# Notes on a Minibinder Against a Cupin Domain-Containing Protein

The target is a cupin domain-containing protein from Gammaproteobacteria, possibly one domain of it: MTDSNTTRSFFRDVASAMVFCAEHPEPLEGAEQFLTQVVDVPLLAFDASHLGVLDSLSQVSDTGLARRFQNIALTLPWVESQRMPGMGDKAALCDLNAVFQFKGIAVGLLYLNKNVEYPQHDHAPQELYLVLSGTAAWCYGGDEDYKIVPPGNLIYNQPFDLHGVRNGSAPLVALYVLWGFN

The starting binder is a 74-residue minibinder: MKITIEKVIKKLERVARRMKIVNKAYIEGYVDLFFNLFKQNFEGTEEELKKSKKELEEAGKEILKKLIEEAKKQ

In silico complex, binder last:
């Protein structure tokens, strides 16, 4: 059974890994906003919820941060992605703003089943992903060509950069931070 | 740009300061996390990797000492 200290500790460590991986000021800004907040903001009451895609959880990597994700995943509030409606067997998002009282940022998890393509899209806020598990091809950062981004690496998008994911043969788990809503 | 153990140590201190770490178990946890991230893309000999691990562990102890002293001045 996962308690609030274990949940905060995991996402705090994910935020720390994002700071580790960030080599440029713009991604570092997003990573540091997440880290600064996840250490202090209040936890919120929520009910766990699951979608069919989480049936593949045992296929997520059993090492490092991915193993720790596996230990808490079923305690989190998962919802359908508006970009893949009715496809809860293929994709889910975890809205971490339902778990932590974040201010001025949106934080969440993307979970894709094997062989799923997540549609190309864009949005006004800046976005930073950290890949926790799975080796997928991504388009991002103003480059429409897809390239492989393995676990432990960042994906950074400027406002309105087109981005999408073509997942491989294992579930993809990635944490995202959105900021710059002004 | 290749990440060096010196850069890893700087990132460790940055995180530890943000977290206001003054606890040995916490700094050791972040040393382990950062070493595992460093090792994922490390290109070199096993002996070089062992030296890098020791260097990071030593840096963690020094960072902790520094942060504890700074906290006493608050």
């Amino acid at each position: 059974m996962t308690d609030s200290n274990t949940t905060r500790s995991f996402f705090r460590d994910v935020a720390s890994a994002m700071v580790f991986c960030a080599e440029h000021p713009e991604p570092l800004e997003g990573a540091e906003q997440f880290l600064t907040q996840v250490v202090d903001v209040p936890l919120l009451a929520f009910d766990a919820s699951h979608l069919g895609v989480l049936d593949s959880l045992s296929q997520v990597s059993d090492t490092g941060l991915a193993r720790r994700f596996q230990n808490i995943a079923l305690t989190l509030p998962w919802v359908e992605s508006q970009r893949m409606p009715g496809m809860g067997d293929k994709a889910a998002l975890c809205d971490l703003n339902a778990v932590f009282q974040f201010k001025g940022i949106a934080v969440g998890l993307l979970y894709l089943n094997k062989n799923v393509e997540y549609p190309q899209h864009d949005h006004a806020p800046q976005e930073l992903y950290l890949v926790l598990s799975g080796t997928a091809a991504w388009c991002y950062g103003g480059d429409e060509d897809y390239k492989i981004v393995p676990p432990g690496n960042l994906i950074y998008n400027q406002p309105f950069d087109l981005h999408g994911v073509r997942n491989g043969s294992a579930p993809l788990v990635a944490l995202y931070v959105l900021w710059g809503f002004n | 740009m290749k990440i060096t153990i010196e850069k890893v140590i700087k990132k460790l201190e940055r995180v530890a300061r943000r977290m206001k770490i003054v606890n040995k178990a916490y700094i050791e946890g972040y040393v382990d996390l950062f070493f595992n991230l460093f090792k994922q893309n490390f290109e070199g000999t096993e002996e070089e990797l062992k030296k890098s691990k020791k260097e990071l562990e030593e840096a963690g102890k020094e960072i902790l000492k520094k942060l504890i002293e700074e906290a006493k001045k608050q």

The site to keep in mind on the target is mostly helical. Its apolar part includes A17, V19, F20, C21, L28, L35, V39 and L65. Charged residues sit among these: R12 is positive, while D13, E23 and E32 are negative. The strand residues G152 and N153 lie beside the loop residue P151.

Every structure and every effect below is computed by a prediction model, not measured, and real binding may differ. Each design changes the best binder so far, called the reference. At the outset the reference is the starting binder, which the model cannot place on the target with confidence, so its contacts are unknown.

## V15W and F34I

V15W is in the binder's helix 1 and F34I in its helix 2. Carrying both, the minibinder is probably a weaker binder than the reference, which stays as it was. Neither the old side chains nor the new ones have a reliable position on the target, so contacts can't explain the result. V15W enlarges an apolar side chain and F34I removes an aromatic ring, but the pair doesn't show which change matters.

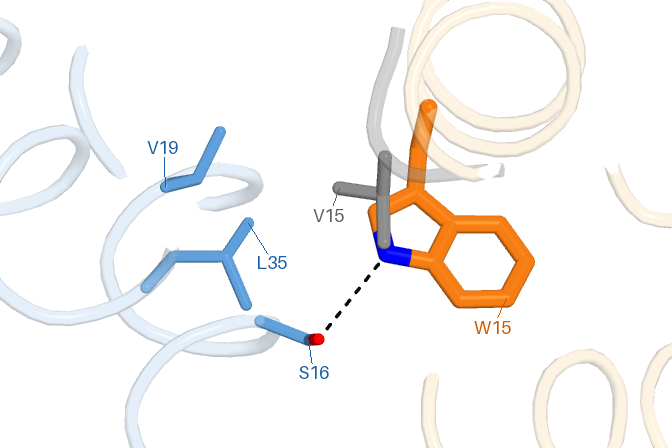
Close-up of V15W, old side chain gray and new one orange, with target residues S16, V19 and L35 in blue. Here and below, any dashes link polar atoms that lie close in one sampled model; the description keeps to bonds found in a majority of the models.

## K11V

K11V replaces a long, positively charged side chain in helix 1 with a short apolar one. Bottom line on K11V: poorer predicted binding, and the starting binder remains the reference. With no dependable pose before or after, the contacts are silent. Loss of the positive charge is one possible reason.

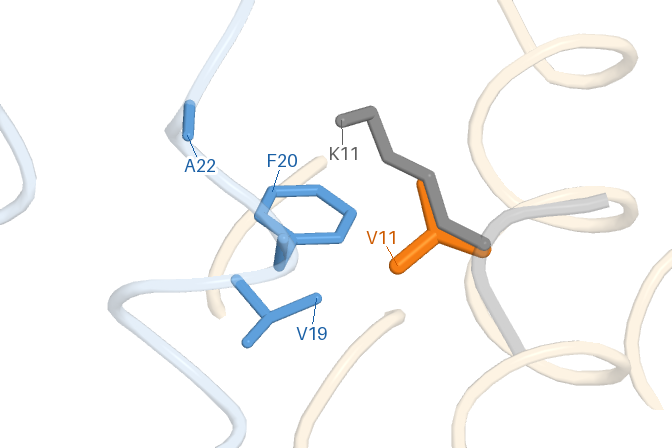
Close-up of K11V, with target residues V19, F20 and A22.

## K11Y

K11Y tests the same position with a large aromatic side chain that can still hydrogen-bond. When K11Y is modeled, the complex with the target is destabilized, and the mutation is not kept. Again the model settles on no trustworthy placement. Valine and tyrosine differ greatly in size, but both lack lysine's charge, so the charge may be what this position misses.

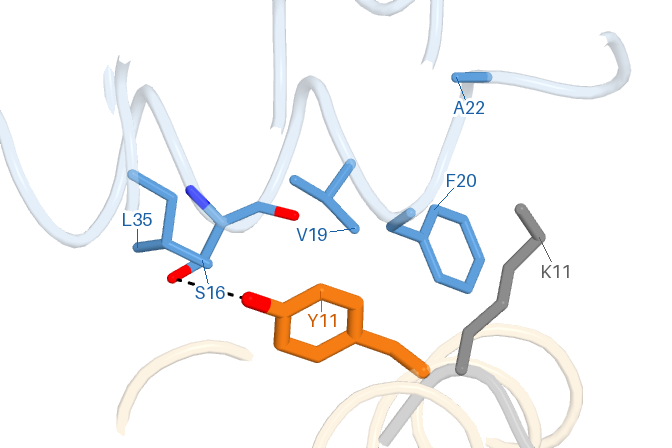
Close-up of K11Y, with target residues S16, V19, F20, A22 and L35.

## F38L

F38L, in helix 2, exchanges an aromatic side chain for a smaller apolar one. Carrying F38L, the minibinder is probably no different a binder from the reference, so the mutation is not carried forward. F38 has no reliable contacts to compare with, and L38 only grazes the target's F20. Both side chains are apolar, which may be why the swap matters so little.

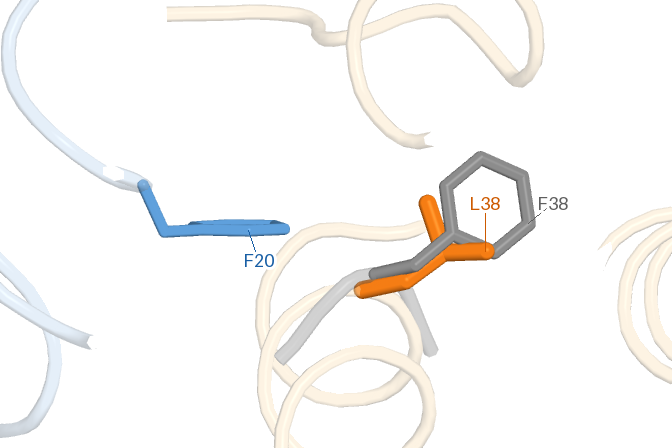
Close-up of F38L, with target residue F20.

## F34E

F34E puts a negative charge in helix 2 where the reference has an aromatic ring. Bottom line on F34E: poorer predicted binding, so F34 stays. Neither side chain can be placed confidently on the target. The likely problem is the exchange of an apolar side chain for a charged one, though no contact confirms it.

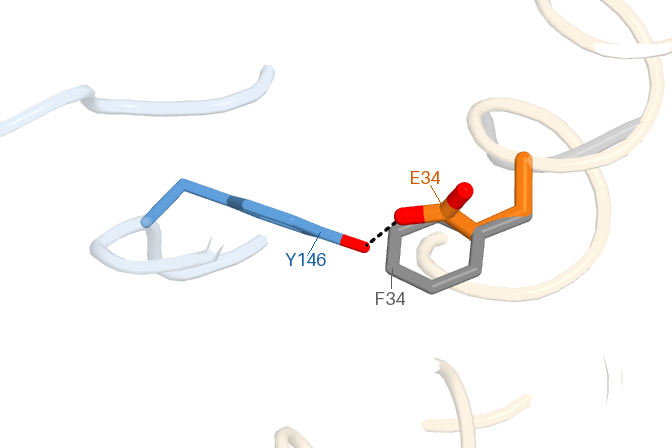
Close-up of F34E, the old binder laid onto the new pose, with target residue Y146.

## R14E and Y30A

R14E reverses a charge in helix 1, and Y30A trims an aromatic side chain in helix 2 down to a methyl group. When R14E and Y30A are modeled together, the complex with the target is destabilized, and the starting binder is still the reference. No dependable contacts exist on either side of the comparison. Either mutation could be responsible, or both.

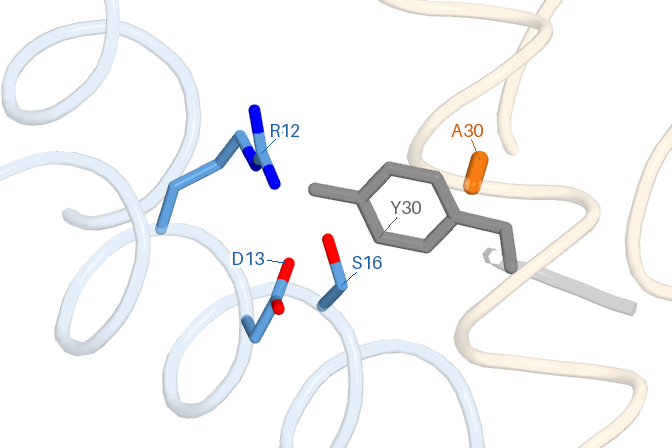
Close-up of Y30A, with target residues R12, D13 and S16.

## V8A

V8A shortens an apolar side chain in helix 1. Carrying V8A, the minibinder is probably a far stronger binder than the reference, and it becomes the new reference. V8 had no reliable position, whereas A8 rests against the target's F20. A smaller side chain may suit the space beside that bulky ring, though one contact hardly accounts for so large an effect.

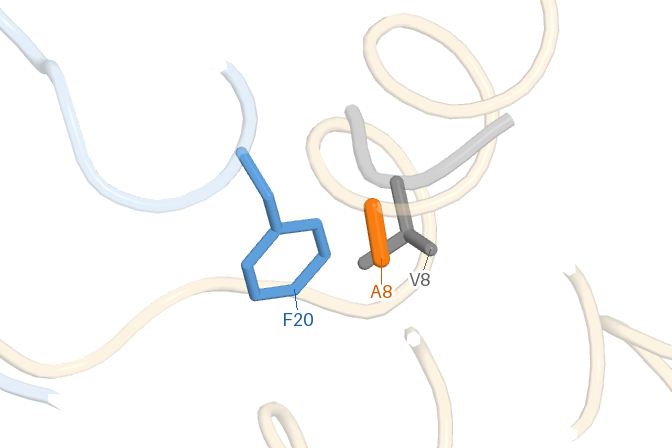
Close-up of V8A, with target residue F20.

## L37H

L37H replaces an apolar side chain in helix 2 with a polar one. Bottom line on L37H: far poorer predicted binding, so the V8A design remains the reference. There, L37 nestles against the target's A17 and F20. With H37 the model no longer finds a trustworthy pose. A polar ring is probably a poor substitute for leucine beside these apolar neighbors.

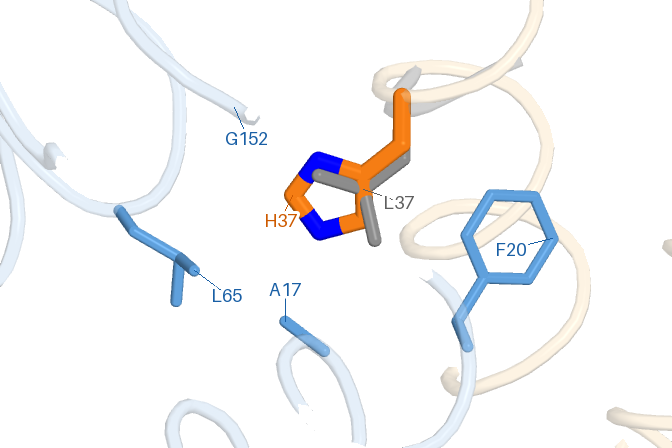
Close-up of L37H, the variant laid onto the earlier design's pose, with target residues A17, F20, L65 and G152.

## R18L

R18L turns a charged side chain near the end of helix 1 into an apolar one. When R18L is modeled, the complex with the target is stabilized, and this design becomes the reference. R18 lies against the target's L35; L18 keeps that contact and adds one to E32. The binder's V15 and M19 now touch L35 as well. Leucine probably suits L35 better because both are apolar.

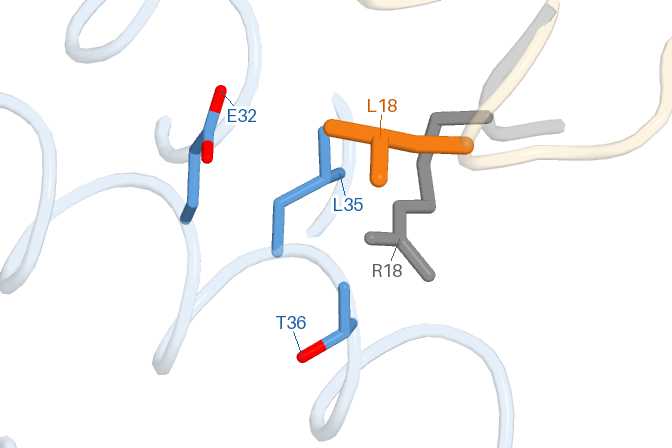
Close-up of R18L, with target residues E32, L35 and T36.

## L18R and L37F

L18R restores the earlier arginine in helix 1, while L37F puts an aromatic ring in helix 2. Carrying both, the minibinder is probably a far weaker binder than the reference, which is unchanged. R18 keeps L35 but gives up E32, and M19 loses L35. F37, by contrast, touches more of the target than L37 did, adding C21, L65, L130 and G152 to A17 and F20. Those extra contacts evidently don't rescue the design, and the pair leaves the blame unassigned.

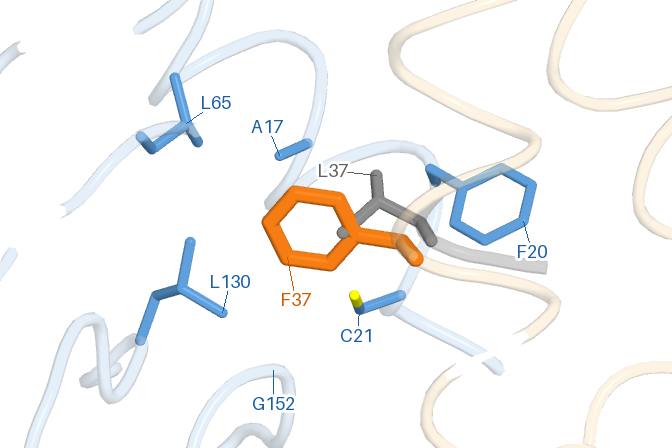
Close-up of L37F, with target residues A17, F20, C21, L65, L130 and G152.

## L33R

L33R places a positive charge in helix 2. Bottom line on L33R: far poorer predicted binding, and L33 is retained. L33 sits against the target's D13 and L65. R33 forms a salt bridge with D13, but it also comes close to R68, another positive charge. Elsewhere, the binder's Y26 gains a hydrogen bond to R12, while Y30 loses its hydrogen bonds to R12 and D13, and K11 loses its contact with V19. The repulsion from R68 and the lost apolar contact probably outweigh the new salt bridge.

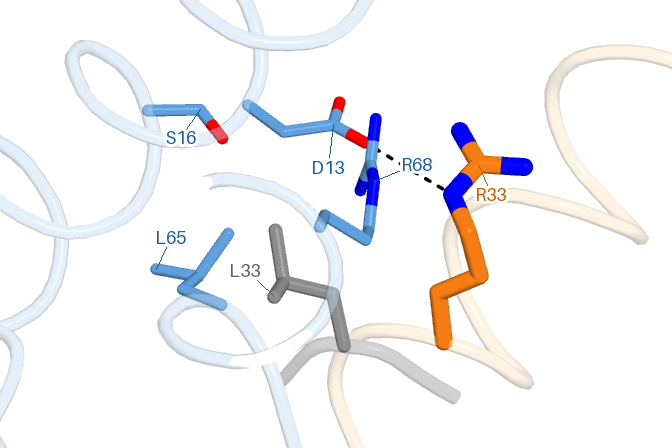
Close-up of L33R, with target residues D13, S16, L65 and R68.

## L18F and F34Y

L18F enlarges an apolar side chain in helix 1, and F34Y adds a hydroxyl to the ring in helix 2. When the two are modeled together, the complex with the target is destabilized, so neither is kept. F18 holds L35 and gains T36 and V39, but loses E32; V15 and M19 both lose L35. Y34 keeps F34's contacts with S16 and F20 and adds a hydrogen bond to the backbone of S16. The bulkier F18 may crowd out its neighbors, but the effects of the two mutations can't be separated.

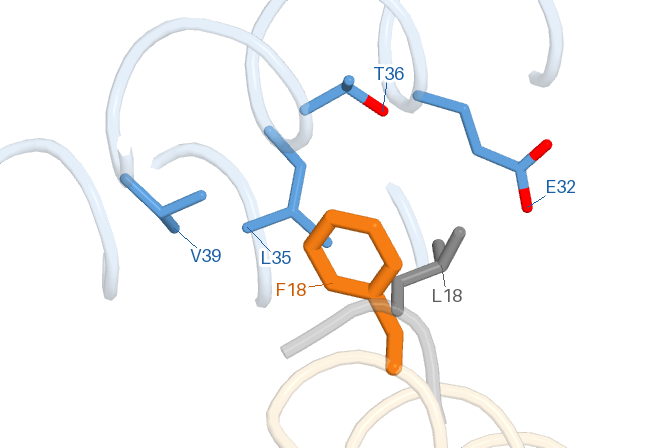
Close-up of L18F, with target residues E32, L35, T36 and V39.

## Y30M and N41H

Y30M and N41H are both in helix 2. Carrying them, the minibinder is probably a stronger binder than the reference, and it takes over that role. Y30 hydrogen-bonds to the target's R12 and D13 and touches D13 and S16; M30 keeps only S16. N41 just reaches N153, whereas H41 hydrogen-bonds to the backbone of G152, and nearby Q40 gains a hydrogen bond to the backbone of P151. The binder's K7 loses its salt bridge with E23. The new hydrogen bonds may offset the lost ones, but the two mutations are not tested apart.

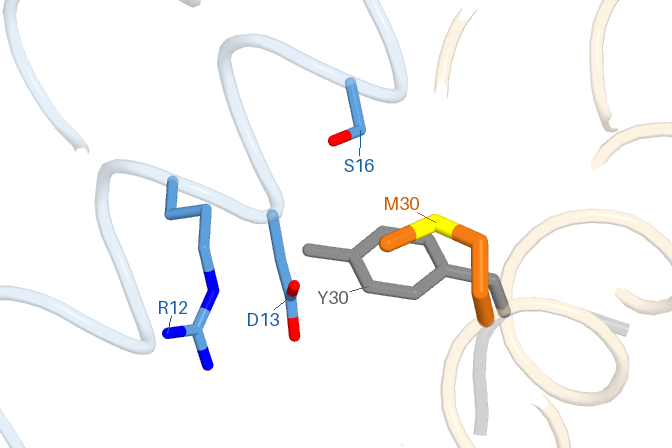
Close-up of Y30M, with target residues R12, D13 and S16.

## M19V

M19V exchanges a long apolar side chain for a compact one at the end of helix 1. Bottom line on M19V: improved predicted binding, and the design becomes the reference. V19 touches the same target residues as M19 did: R12, L35 and V39. Elsewhere, L18 gains a contact with T36, and the backbone of K2 gains a hydrogen bond to E23. The mutated position's own contacts don't explain the gain; the changes elsewhere may contribute.

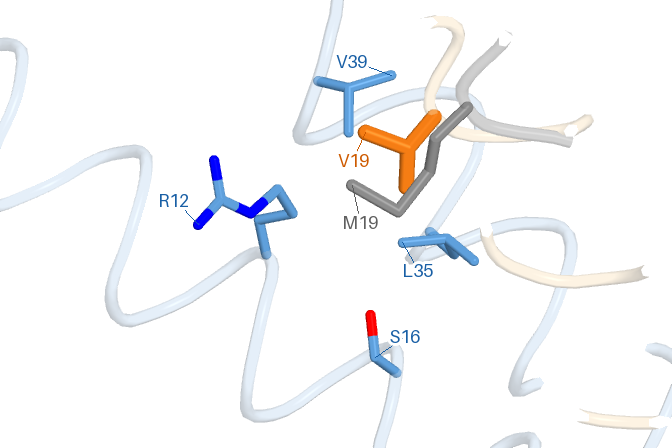
Close-up of M19V, with target residues R12, S16, L35 and V39.

## E57I

E57I replaces a negative charge in helix 3 with an apolar side chain. When E57I is modeled, the complex with the target is unaffected, so the reference stands. Neither E57 nor I57 has a steady contact with the target, which fits the lack of effect.

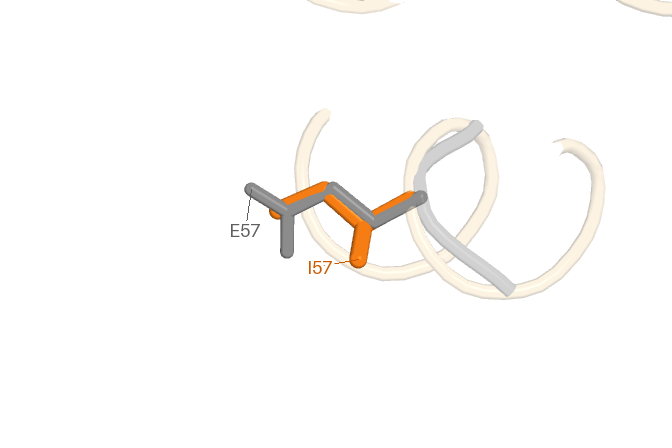
Close-up of E57I, where no target residue is close enough to be drawn.

## The best design

The M19V design is the overall best, predicted to bind far better than the starting binder. It carries V8A, R18L, M19V, Y30M and N41H: MKITIEKAIKKLERVARLVKIVNKAYIEGMVDLFFNLFKQHFEGTEEELKKSKKELEEAGKEILKKLIEEAKKQ

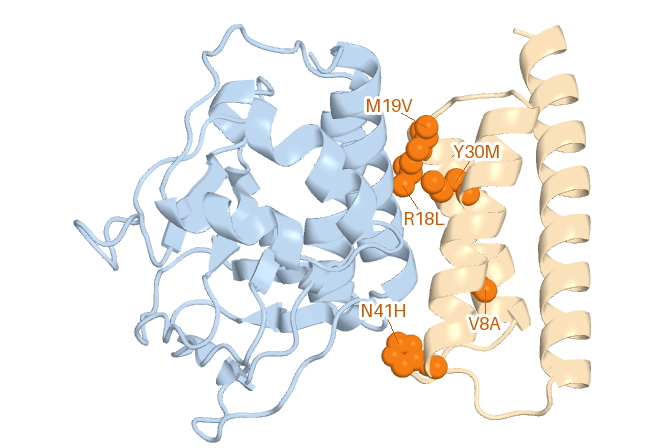
The whole final complex, target pale blue and binder pale orange, with the side chains that differ from the start as orange spheres.

## What this target wants from a binder

The predictions favor an apolar face built from helices 1 and 2. Around the target's F20, they favor a small A8 together with L37 and F34. L37H alone is predicted to be very harmful. F34E alone also does harm, while isoleucine and tyrosine at 34 fail only alongside other mutations.

Near L35, the predictions favor compact apolar side chains: L18 over arginine and V19 over methionine. Phenylalanine at 18 is doubtful, since it was modeled only with F34Y. L33 should stay apolar: R33 gains a salt bridge with D13 but meets R68.

Polar side chains earn their place at particular spots. K11 hydrogen-bonds to the backbone of V19 and A22 in the final model, and neither valine nor tyrosine replaces it well. R14 pairs with E32, which makes a negative charge there unattractive, although R14E was modeled only with Y30A. At the edge of the site, Q40 hydrogen-bonds to the backbone of P151 and H41 to N153. The benefit of H41 can't be separated from that of M30.

The main things to avoid are polar or charged side chains against the apolar surface, and the assumption that more contacts mean better binding. Position 57, away from the interface, offers little to gain.